# Tuning a minibinder against a PepSY-like protein

The target is a putative beta-lactamase-inhibitor-like, PepSY-like domain-containing protein from Psychroflexus.

Target sequence: MKKITLLLCAILVTLSSCSDDDDNTNQVLLTESEIPTAITTYVNTYFADNTIDRAVKDMDNNTIEYDIYLSGNFTLEFNADYEIIDIDGVTALPDSVIPPAILMYVNENYPQQFIKGWELEMDYQQVELNNNIEIEFTMTGEFIRVD

Starting binder sequence: DKKEVLKKIFESWLGGQVNLAAETENEETLNKLQKEFEFEVSKHFSKEQLEIFLEVAEKLLKEIKEKGGEKAEEKVKFLEKQIEIIKKAIEEKQ

Backbone model:
Amino acid sequence: MKKITLLLCAILVTLSSCSDDDDNTNQVLLTESEIPTAITTYVNTYFADNTIDRAVKDMDNNTIEYDIYLSGNFTLEFNADYEIIDIDGVTALPDSVIPPAILMYVNENYPQQFIKGWELEMDYQQVELNNNIEIEFTMTGEFIRVD
Amino acid sequence: DKKEVLKKIFESWLGGQVNLAAETENEETLNKLQKEFEFEVSKHFSKEQLEIFLEVAEKLLKEIKEKGGEKAEEKVKFLEKQIEIIKKAIEEKQ
């Protein structure tokens, strides 16, 4: 009759998820207050209808990156300077995060597709469409090639 | 039609830039936003497209000035700078 007791036992069984932290010593789960303000400002600006489900600080190879997992299956990655470098989704990204020249190119050349991913590389940026076509653009938004 | 699609693209992007700039206290971040805006304006748009962008920007400025709200002064300051950049780019394409 009292499911609360069984729920407490189920909570104890989920203690196995705490051991996952021991398997990845270079990643730190951030509380809401530990998330850099520039990152929360970006999320509140461009993803106002989504919530932050999880935030991870990744300290690998003397490089700091922040992985932000949002509701709606969006994943954002920020570099050590709190700049956006990767946006991944299963649905369309907000138009506002895509440079206008890139969005214009995709709308003109792929009018039945939507952008589900954007990534900043060393010397170019890349979008991924819902049909898995990847398109490379210069840092200033000029088309380079379809991969 | 193409003009309305372009207006929506500019509205979405400019709106995000204005809001981010108003919430950002970091001078380096603000300079990067300005440089990004200057590249987009100077590199990618015809004079006709820039005239549409100017229309969008001036409409947004008017709306912010009339309604006010949180960070309105910061938004106005940033947007007035962007309008100047657009106007100069239009003149240079003559």
């Amino acid at each position: 009759m009292k499911k609360i007791t069984l729920l407490l036992c189920a909570i104890l069984v989920t203690l196995s998820s705490c051991s996952d932290d021991d398997d990845n010593t270079n990643q730190v789960l951030l509380t809401e207050s530990e998330i850099p303000t520039a990152i929360t400002t970006y999320v509140n600006t461009y993803f106002a209808d989504n919530t932050i489900d999880r935030a991870v600080k990744d300290m690998d190879n003397n490089t700091i990156e922040y992985d932000i997992y949002l509701s709606g299956n969006f994943t954002l990655e920020f570099n050590a300077d709190y700049e956006i470098i990767d946006i991944d989704g299963v649905t369309a990204l907000p138009d506002s995060v895509i440079p206008p020249a890139i969005l214009m190119y995709v709308n003109e050349n792929y009018p039945q597709q939507f952008i589900k991913g954007w990534e900043l590389e060393m010397d170019y940026q890349q979008v991924e469409l819902n049909n898995n076509i990847e398109i490379e653009f210069t840092m200033t938004g000029e088309f380079i090639r379809v991969d | 039609d193409k003009k309305e699609v372009l207006k929506k693209i500019f509205e979405s992007w400019l709106g995000g830039q204005v809001n981010l700039a108003a919430e950002t206290e970091n001078e380096e971040t603000l300079n990067k936003l300005q440089k990004e805006f200057e590249f987009e304006v100077s590199k990618h748009f015809s004079k006709e497209q820039l005239e549409i962008f100017l229309e969008v920007a001036e409409k947004l400025l008017k709306e912010i000035k009339e309604k006010g709200g949180e960070k309105a002064e910061e938004k106005v300051k940033f947007l007035e700078k962007q309008i100047e950049i657009i106007k100069k780019a239009i003149e240079e394409k003559q």

All structures and changes in binding described here are computed predictions, not measurements.

## Helix 1 and the target's Thr45

The first variant is L20Y. Leu20, on the binder's first helix, rests against the target's Thr45 and Tyr46. Once L20Y is introduced, the design is predicted to bind more tightly, and it becomes the reference, the best design so far on which later mutations are made. Tyrosine keeps both partners and also reaches Thr41 and Tyr42, probably because its long, flat side chain covers more of this target helix. Elsewhere, the binder's Glu40 gains a hydrogen bond to the backbone of the target's Ala101, and its Phe45 settles against the same alanine.

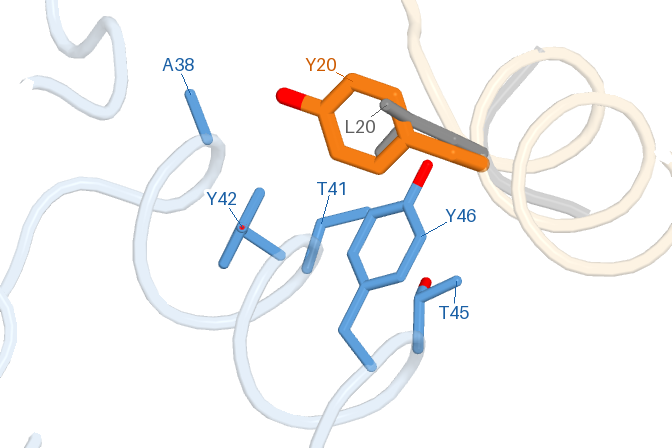
L20Y beside the target's Ala38, Thr41, Tyr42, Thr45 and Tyr46, with the old side chain in gray, the new one in orange and target residues in blue. Dashes in these pictures mark polar contacts in a single prediction; the discussion ignores those that don't recur across predictions.

Y20V puts a small, branched side chain in place of the ring that spans the target's Thr41, Tyr42, Thr45 and Tyr46. With Y20V installed, the model expects a far inferior binder. Valine retains only Tyr46 and seems too short to bridge the patch. A new salt bridge from the binder's Lys43 to the target's Glu142 does not make up the difference.

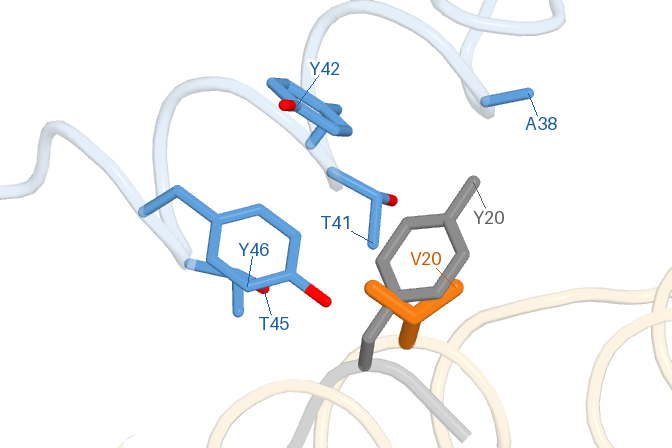
Y20V with the target's Thr41, Tyr42, Thr45 and Tyr46.

Next door, N19F replaces a binder asparagine that only grazes the target's Thr45. The mutation has essentially no effect on predicted binding, so Asn19 stays. Phenylalanine does lie against Thr45, but covering this small, partly polar residue apparently earns little.

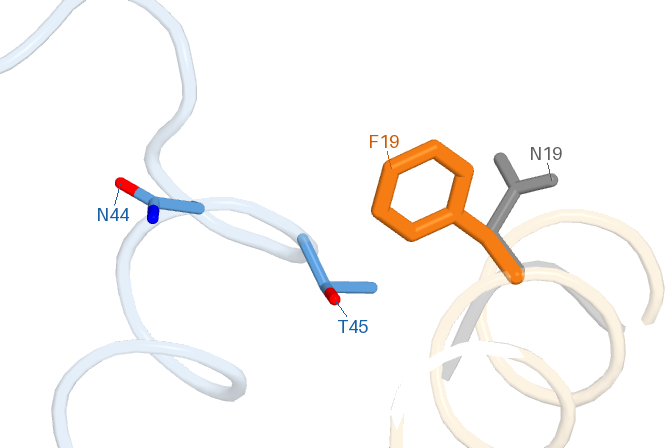
N19F near the target's Asn44 and Thr45.

## Around the target's Pro100 and Thr41

F45I alters a binder loop residue whose ring sits against the target's Pro100, Ala101 and Met104. Taken alone, this variant is expected to bind less tightly than the reference. Isoleucine just brushes Met104, and the binder's His44 loses touch with Ala101. Being hydrophobic is evidently not enough here, and the patch likely needs the reach of a ring.

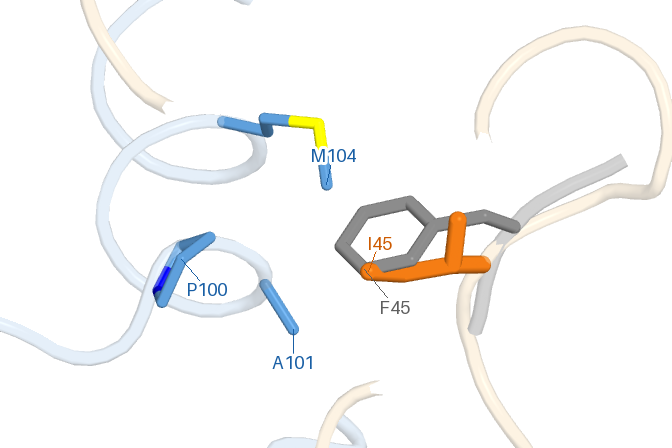
F45I with the target's Pro100, Ala101 and Met104.

V5I+N19D+E23I changes three binder residues that lightly touch the target's Asn107, Thr45 and Thr41, respectively. Following these mutations, predicted binding is greatly reduced. Ile5 and Asp19 remain marginal, while Ile23 makes firmer contact with Thr41. Across the interface, the binder's Glu40 and Phe45 both lose their hold on Ala101. Those losses may contribute, but no single mutation can be blamed.

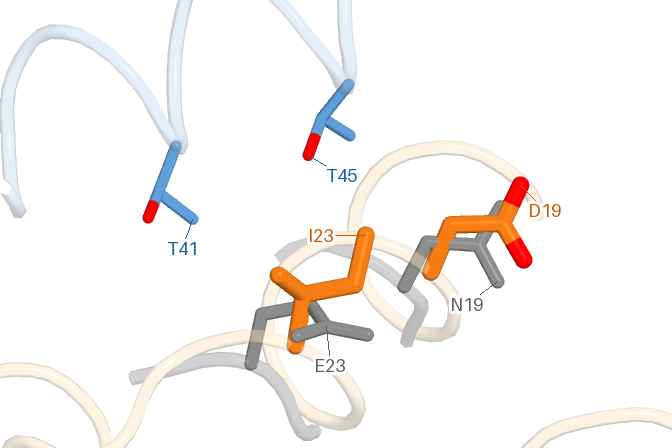
E23I and N19D beside the target's Thr41 and Thr45.

E40F removes a glutamate on the binder's second helix that leans on the target's Pro100 and hydrogen-bonds to the Ala101 backbone. Per the model, binding after E40F moves downward. The ring touches Pro99, Pro100 and Ala101, but it cannot make the hydrogen bond, and the binder's Phe45 comes off Pro100. One reading is that the new ring competes with a well-placed neighbor for the same surface.

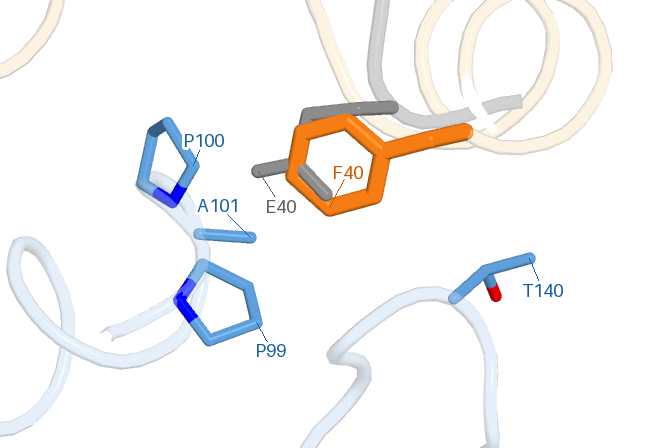
E40F with the target's Pro99, Pro100, Ala101 and Thr140.

H44R changes a binder histidine that lies against the target's Ala101 and its Thr140, Gly141 and Glu142 loop, with a hydrogen bond to the Thr140 backbone. Once arginine is introduced, the design becomes a weaker binder in the prediction. Arg44 keeps that bond and adds a salt bridge to Glu142. However, the binder's Glu40 loses Pro100 and Ala101, and Phe45 loses Ala101 too. The long side chain may gain its charge pair at the expense of the surrounding fit.

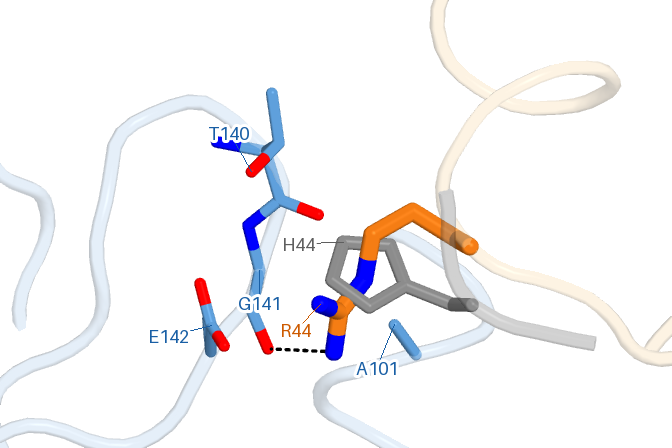
H44R with the target's Ala101, Thr140, Gly141 and Glu142.

W13Y+E23D+E40D shrinks three binder side chains. Trp13 and Glu40 both contact the target's Pro100, Glu40 also bonds to Ala101, and Glu23 skims Thr41. With these mutations installed, the binder is predicted to be inferior. Tyr13 still meets Pro100 and Asp23 stays peripheral, but Asp40 makes no lasting contact, and the binder's Phe45 slips off Ala101. Aspartate may be too short for position 40, though this combination cannot establish that.

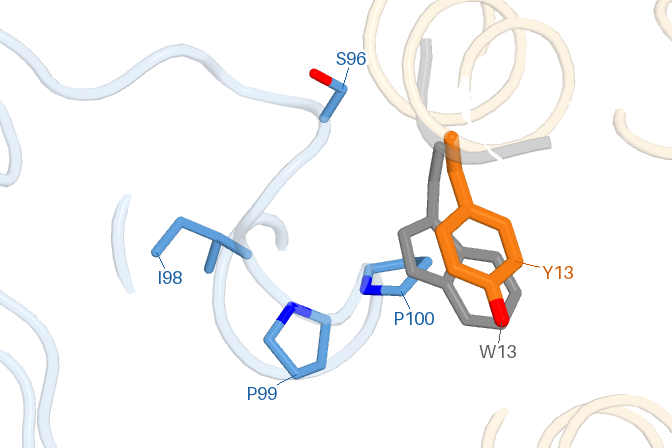
W13Y with the target's Ser96, Ile98, Pro99 and Pro100.

E40L puts a nonpolar side chain where the binder's glutamate meets the target's Pro100 and the Ala101 backbone. It has no appreciable effect on computed binding, and Glu40 stays. Leucine keeps Pro100 and gives up the hydrogen bond, while new bonds form from the binder's Gln17 to Tyr46 and from its His44 to Thr140. The bond to Ala101 therefore looks dispensable, and its loss alone probably does not explain E40F.

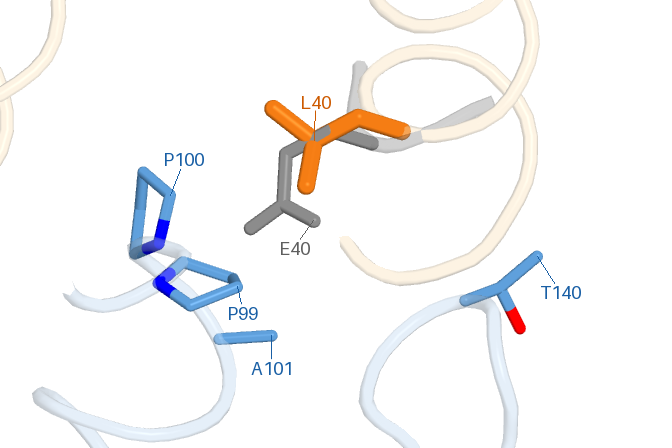
E40L with the target's Pro99, Pro100, Ala101 and Thr140.

## The target's Glu83

K32I replaces a lysine on the binder's second helix that lies along the target's Glu83 and forms a salt bridge with it. On its own, this variant is expected to bind far less tightly than the reference. Isoleucine hardly reaches Glu83, and no other contact changes. The likely cost is the lost charge pair, which leaves a carboxylate facing a greasy side chain.

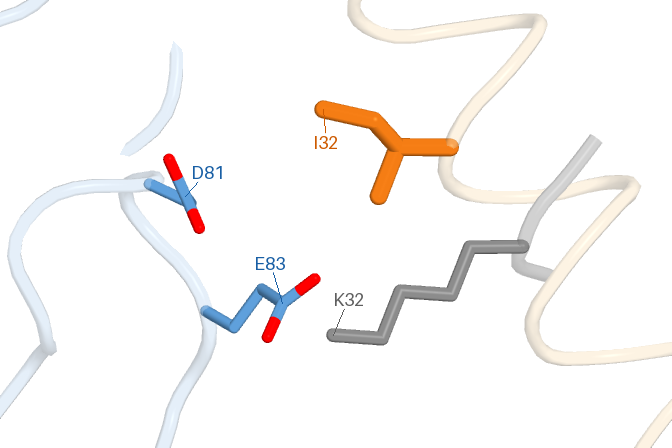
K32I with the target's Asp81 and Glu83.

## Pro100 and the Thr140 loop

F10I changes another binder ring that rests on the target's Pro100. Following F10I, modelled binding is reduced. Isoleucine has no consistent contact with the target, and the binder's Phe45 loses Ala101 and Met104. Aromatic faces stack well against proline, and Phe10 may also help hold Phe45 in position.

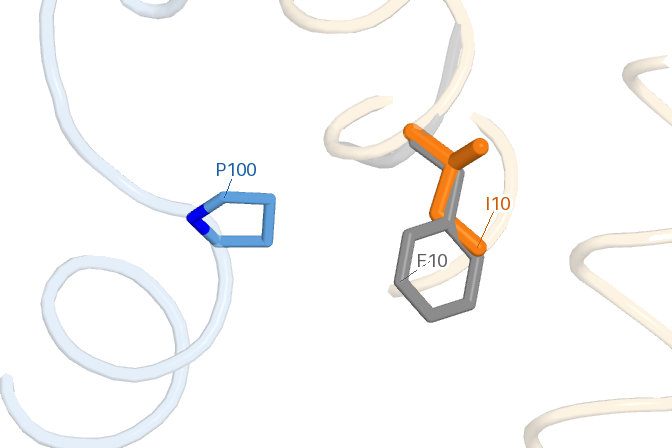
F10I beside the target's Pro100.

H44N puts a smaller polar residue in place of the binder histidine that touches the target's Ala101 and Thr140 loop. Per the model, binding moves upward, and this variant becomes the reference. Asparagine keeps the Ala101 contact and the hydrogen bond to the Thr140 backbone, but no longer presses against the loop. Less contact does not obviously explain a gain. Together with H44R, the result suggests that a compact hydrogen-bonding group fits here more comfortably than a bulky one.

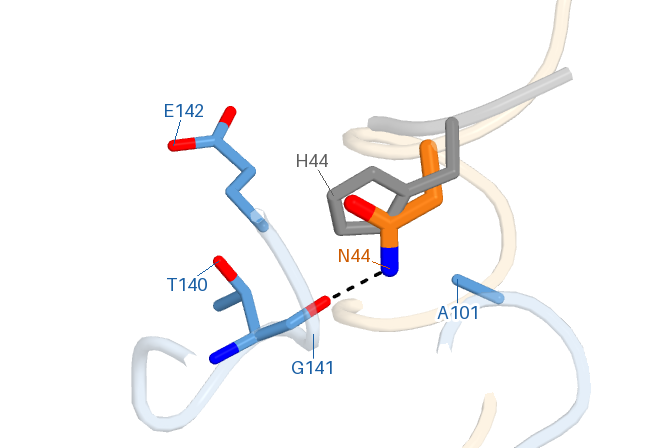
H44N with the target's Ala101, Thr140, Gly141 and Glu142.

## Along helices 1 and 2

G15E adds a charged side chain at a binder glycine that has no regular contact with the target. Once it is introduced, predicted binding is neither tighter nor weaker, so Gly15 stays. Glu15 finds no partner either. Elsewhere, the binder's Phe10 gains Met104 and Gln17 bonds to Tyr46, while its Phe39 and Glu40 lose Thr140 and Pro100, shifts that may roughly cancel.

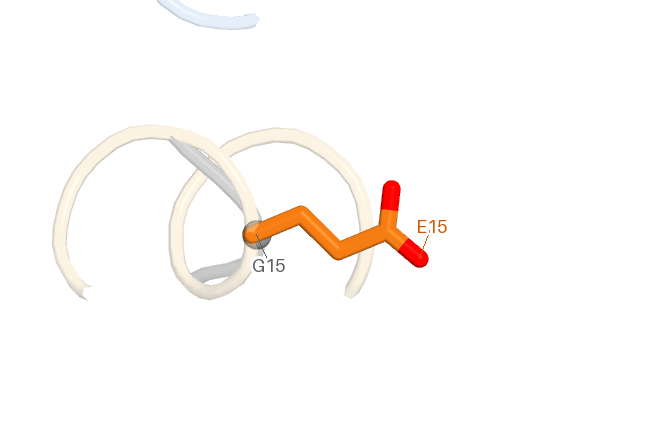
G15E, with no target residue close enough to be drawn.

Y20L+N44F+K81E changes the binder's Tyr20, which covers the target's Thr41, Tyr42, Thr45 and Tyr46, and its Asn44, which touches Ala101 and bonds to Thr140. The binder's Lys81, on helix 4, is out of contact. With this set installed, the model predicts a far inferior binder. Leu20 holds only Tyr46, and Glu81 remains unengaged. Phe44 spreads over the Thr140 loop without the hydrogen bond, and the binder's Glu40 and Phe45 lose contacts around Ala101. Earlier variants make both positions 20 and 44 plausible causes, but their shares are unknown.

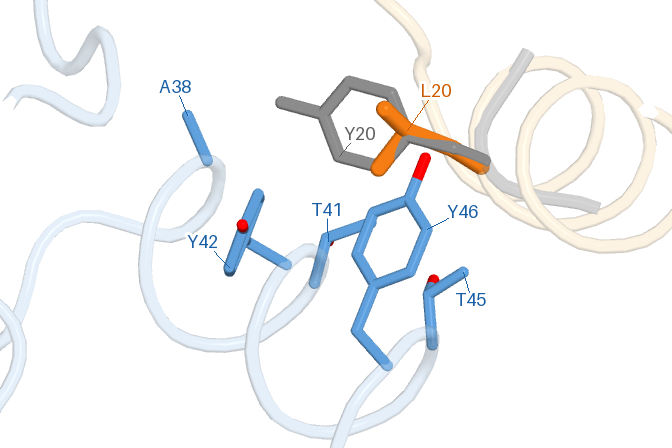
Y20L with the target's Thr41, Tyr42, Thr45 and Tyr46.

E23M+E40R+K43R involves the binder's Glu23, which grazes the target's Thr41, Glu40, which meets Pro100 and Ala101, and Lys43, which rests on Thr140. The combination leaves predicted binding about where it was and is not kept. Met23 stays marginal, Arg40 shifts to Pro99, and Arg43 keeps Thr140 while adding a salt bridge to Glu142. Gains and losses may offset each other, and again pairing with Glu142 comes with no net benefit.

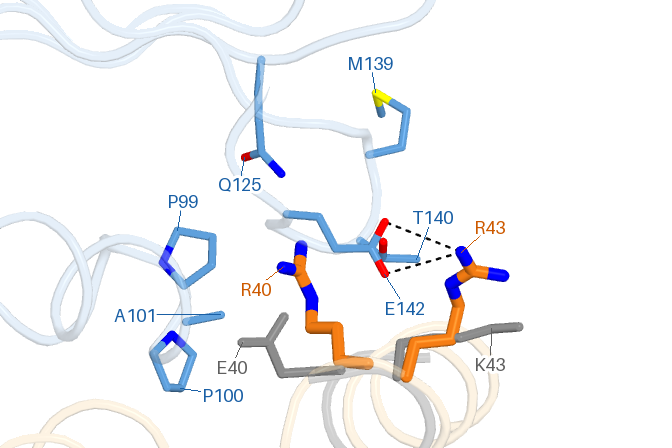
E40R and K43R near the target's Pro99, Pro100, Ala101, Thr140 and Glu142.

Y20I tries another aliphatic residue where the binder's tyrosine spans the target's Thr41 to Tyr46 patch. Taken alone, it is expected to bind far less tightly than the reference. Isoleucine still touches Thr41, Tyr42 and Tyr46 but loses Thr45, which instead forms a hydrogen bond with the binder's Asn19. So large a drop suggests that touching much the same residues is no substitute for tyrosine's broad ring, or perhaps its hydroxyl.

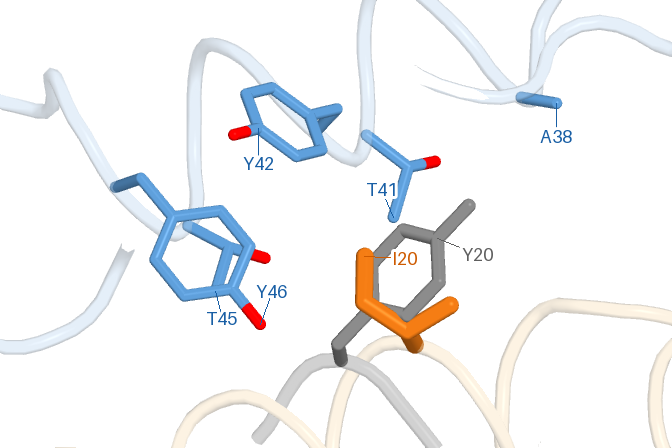
Y20I with the target's Ala38, Thr41, Tyr42, Thr45 and Tyr46.

T24V+E28K+T29I changes the binder's loop after helix 1 and the start of helix 2, where none of the three residues steadily touches the target. Following these mutations, predicted binding is enhanced, and the variant becomes the reference. Val24 meets the target's Ala38, Lys28 forms a salt bridge with Asp81, and Ile29 lies against Tyr82. The binder's Glu40 also picks up Pro99. The interface appears to grow through nonpolar contacts and a charge reversal facing an acidic loop, although the credit belongs to the set as a whole.

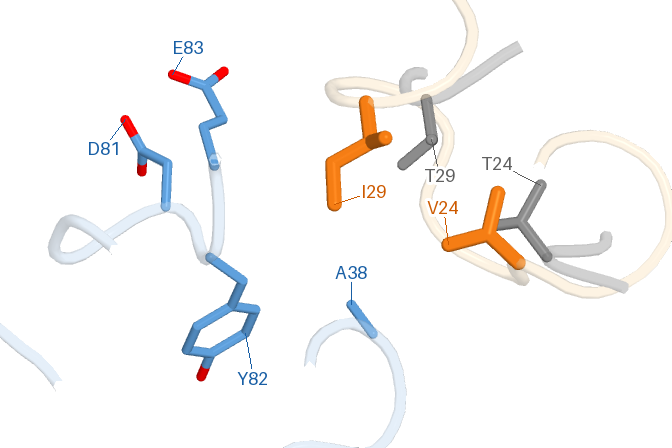
T29I and T24V with the target's Ala38, Asp81, Tyr82 and Glu83.

Q17N shortens a binder glutamine that only brushes the target's Tyr46. Per the model, binding moves neither up nor down, and Gln17 stays. Asparagine does form a hydrogen bond with Tyr46, but that bond may merely replace one with water.

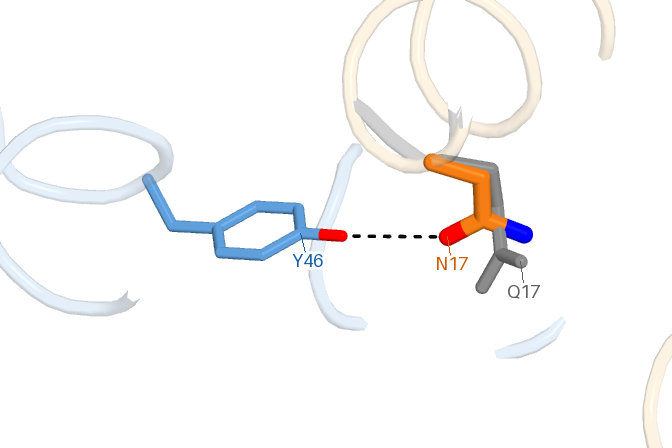
Q17N beside the target's Tyr46.

## What this target wants from a binder

The best design overall carries L20Y+T24V+E28K+T29I+H44N. It is predicted to bind far better than the starting design, and its interface is modelled with confidence.

Final binder sequence: DKKEVLKKIFESWLGGQVNYAAEVENEKILNKLQKEFEFEVSKNFSKEQLEIFLEVAEKLLKEIKEKGGEKAEEKVKFLEKQIEIIKKAIEEKQ

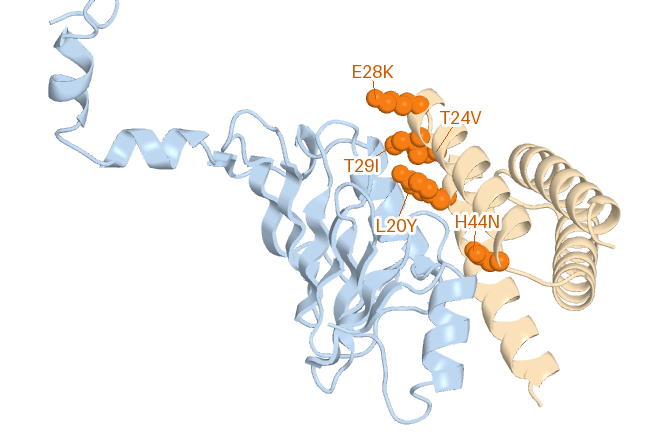
The final complex, with the target in pale blue, the binder in pale orange and the side chains that differ from the start as orange spheres.

The predictions favor aromatic rings at two sites. The binder's Tyr20 covers the target's Thr41, Tyr42, Thr45 and Tyr46, and in the final model it also hydrogen-bonds to the Ala38 backbone. The binder's Phe10 and Phe45, joined by Ile9 and Trp13, gather around the target's hydrophobic Pro100 to Met104 patch. Smaller aliphatic residues at positions 10, 20 and 45 all fare worse.

At the target's acidic Asp81 to Glu83 loop, the predictions favor positive charge, most clearly the binder's Lys32. Lys28 and the nonpolar Val24 and Ile29 are supported as a group. Beside the target's Thr140, they favor a compact polar residue, Asn44, that can bond to the backbone. Binder position 40 accepts glutamate or leucine.

The predictions argue against phenylalanine at binder position 40, bulk at position 44 and a hydrophobic replacement for Lys32. They show little reward for extra contact at positions 17 and 19 or for salt bridges to the target's Glu142. A new contact looks most promising when it leaves the existing fit around the target's Pro100 and Ala101 intact.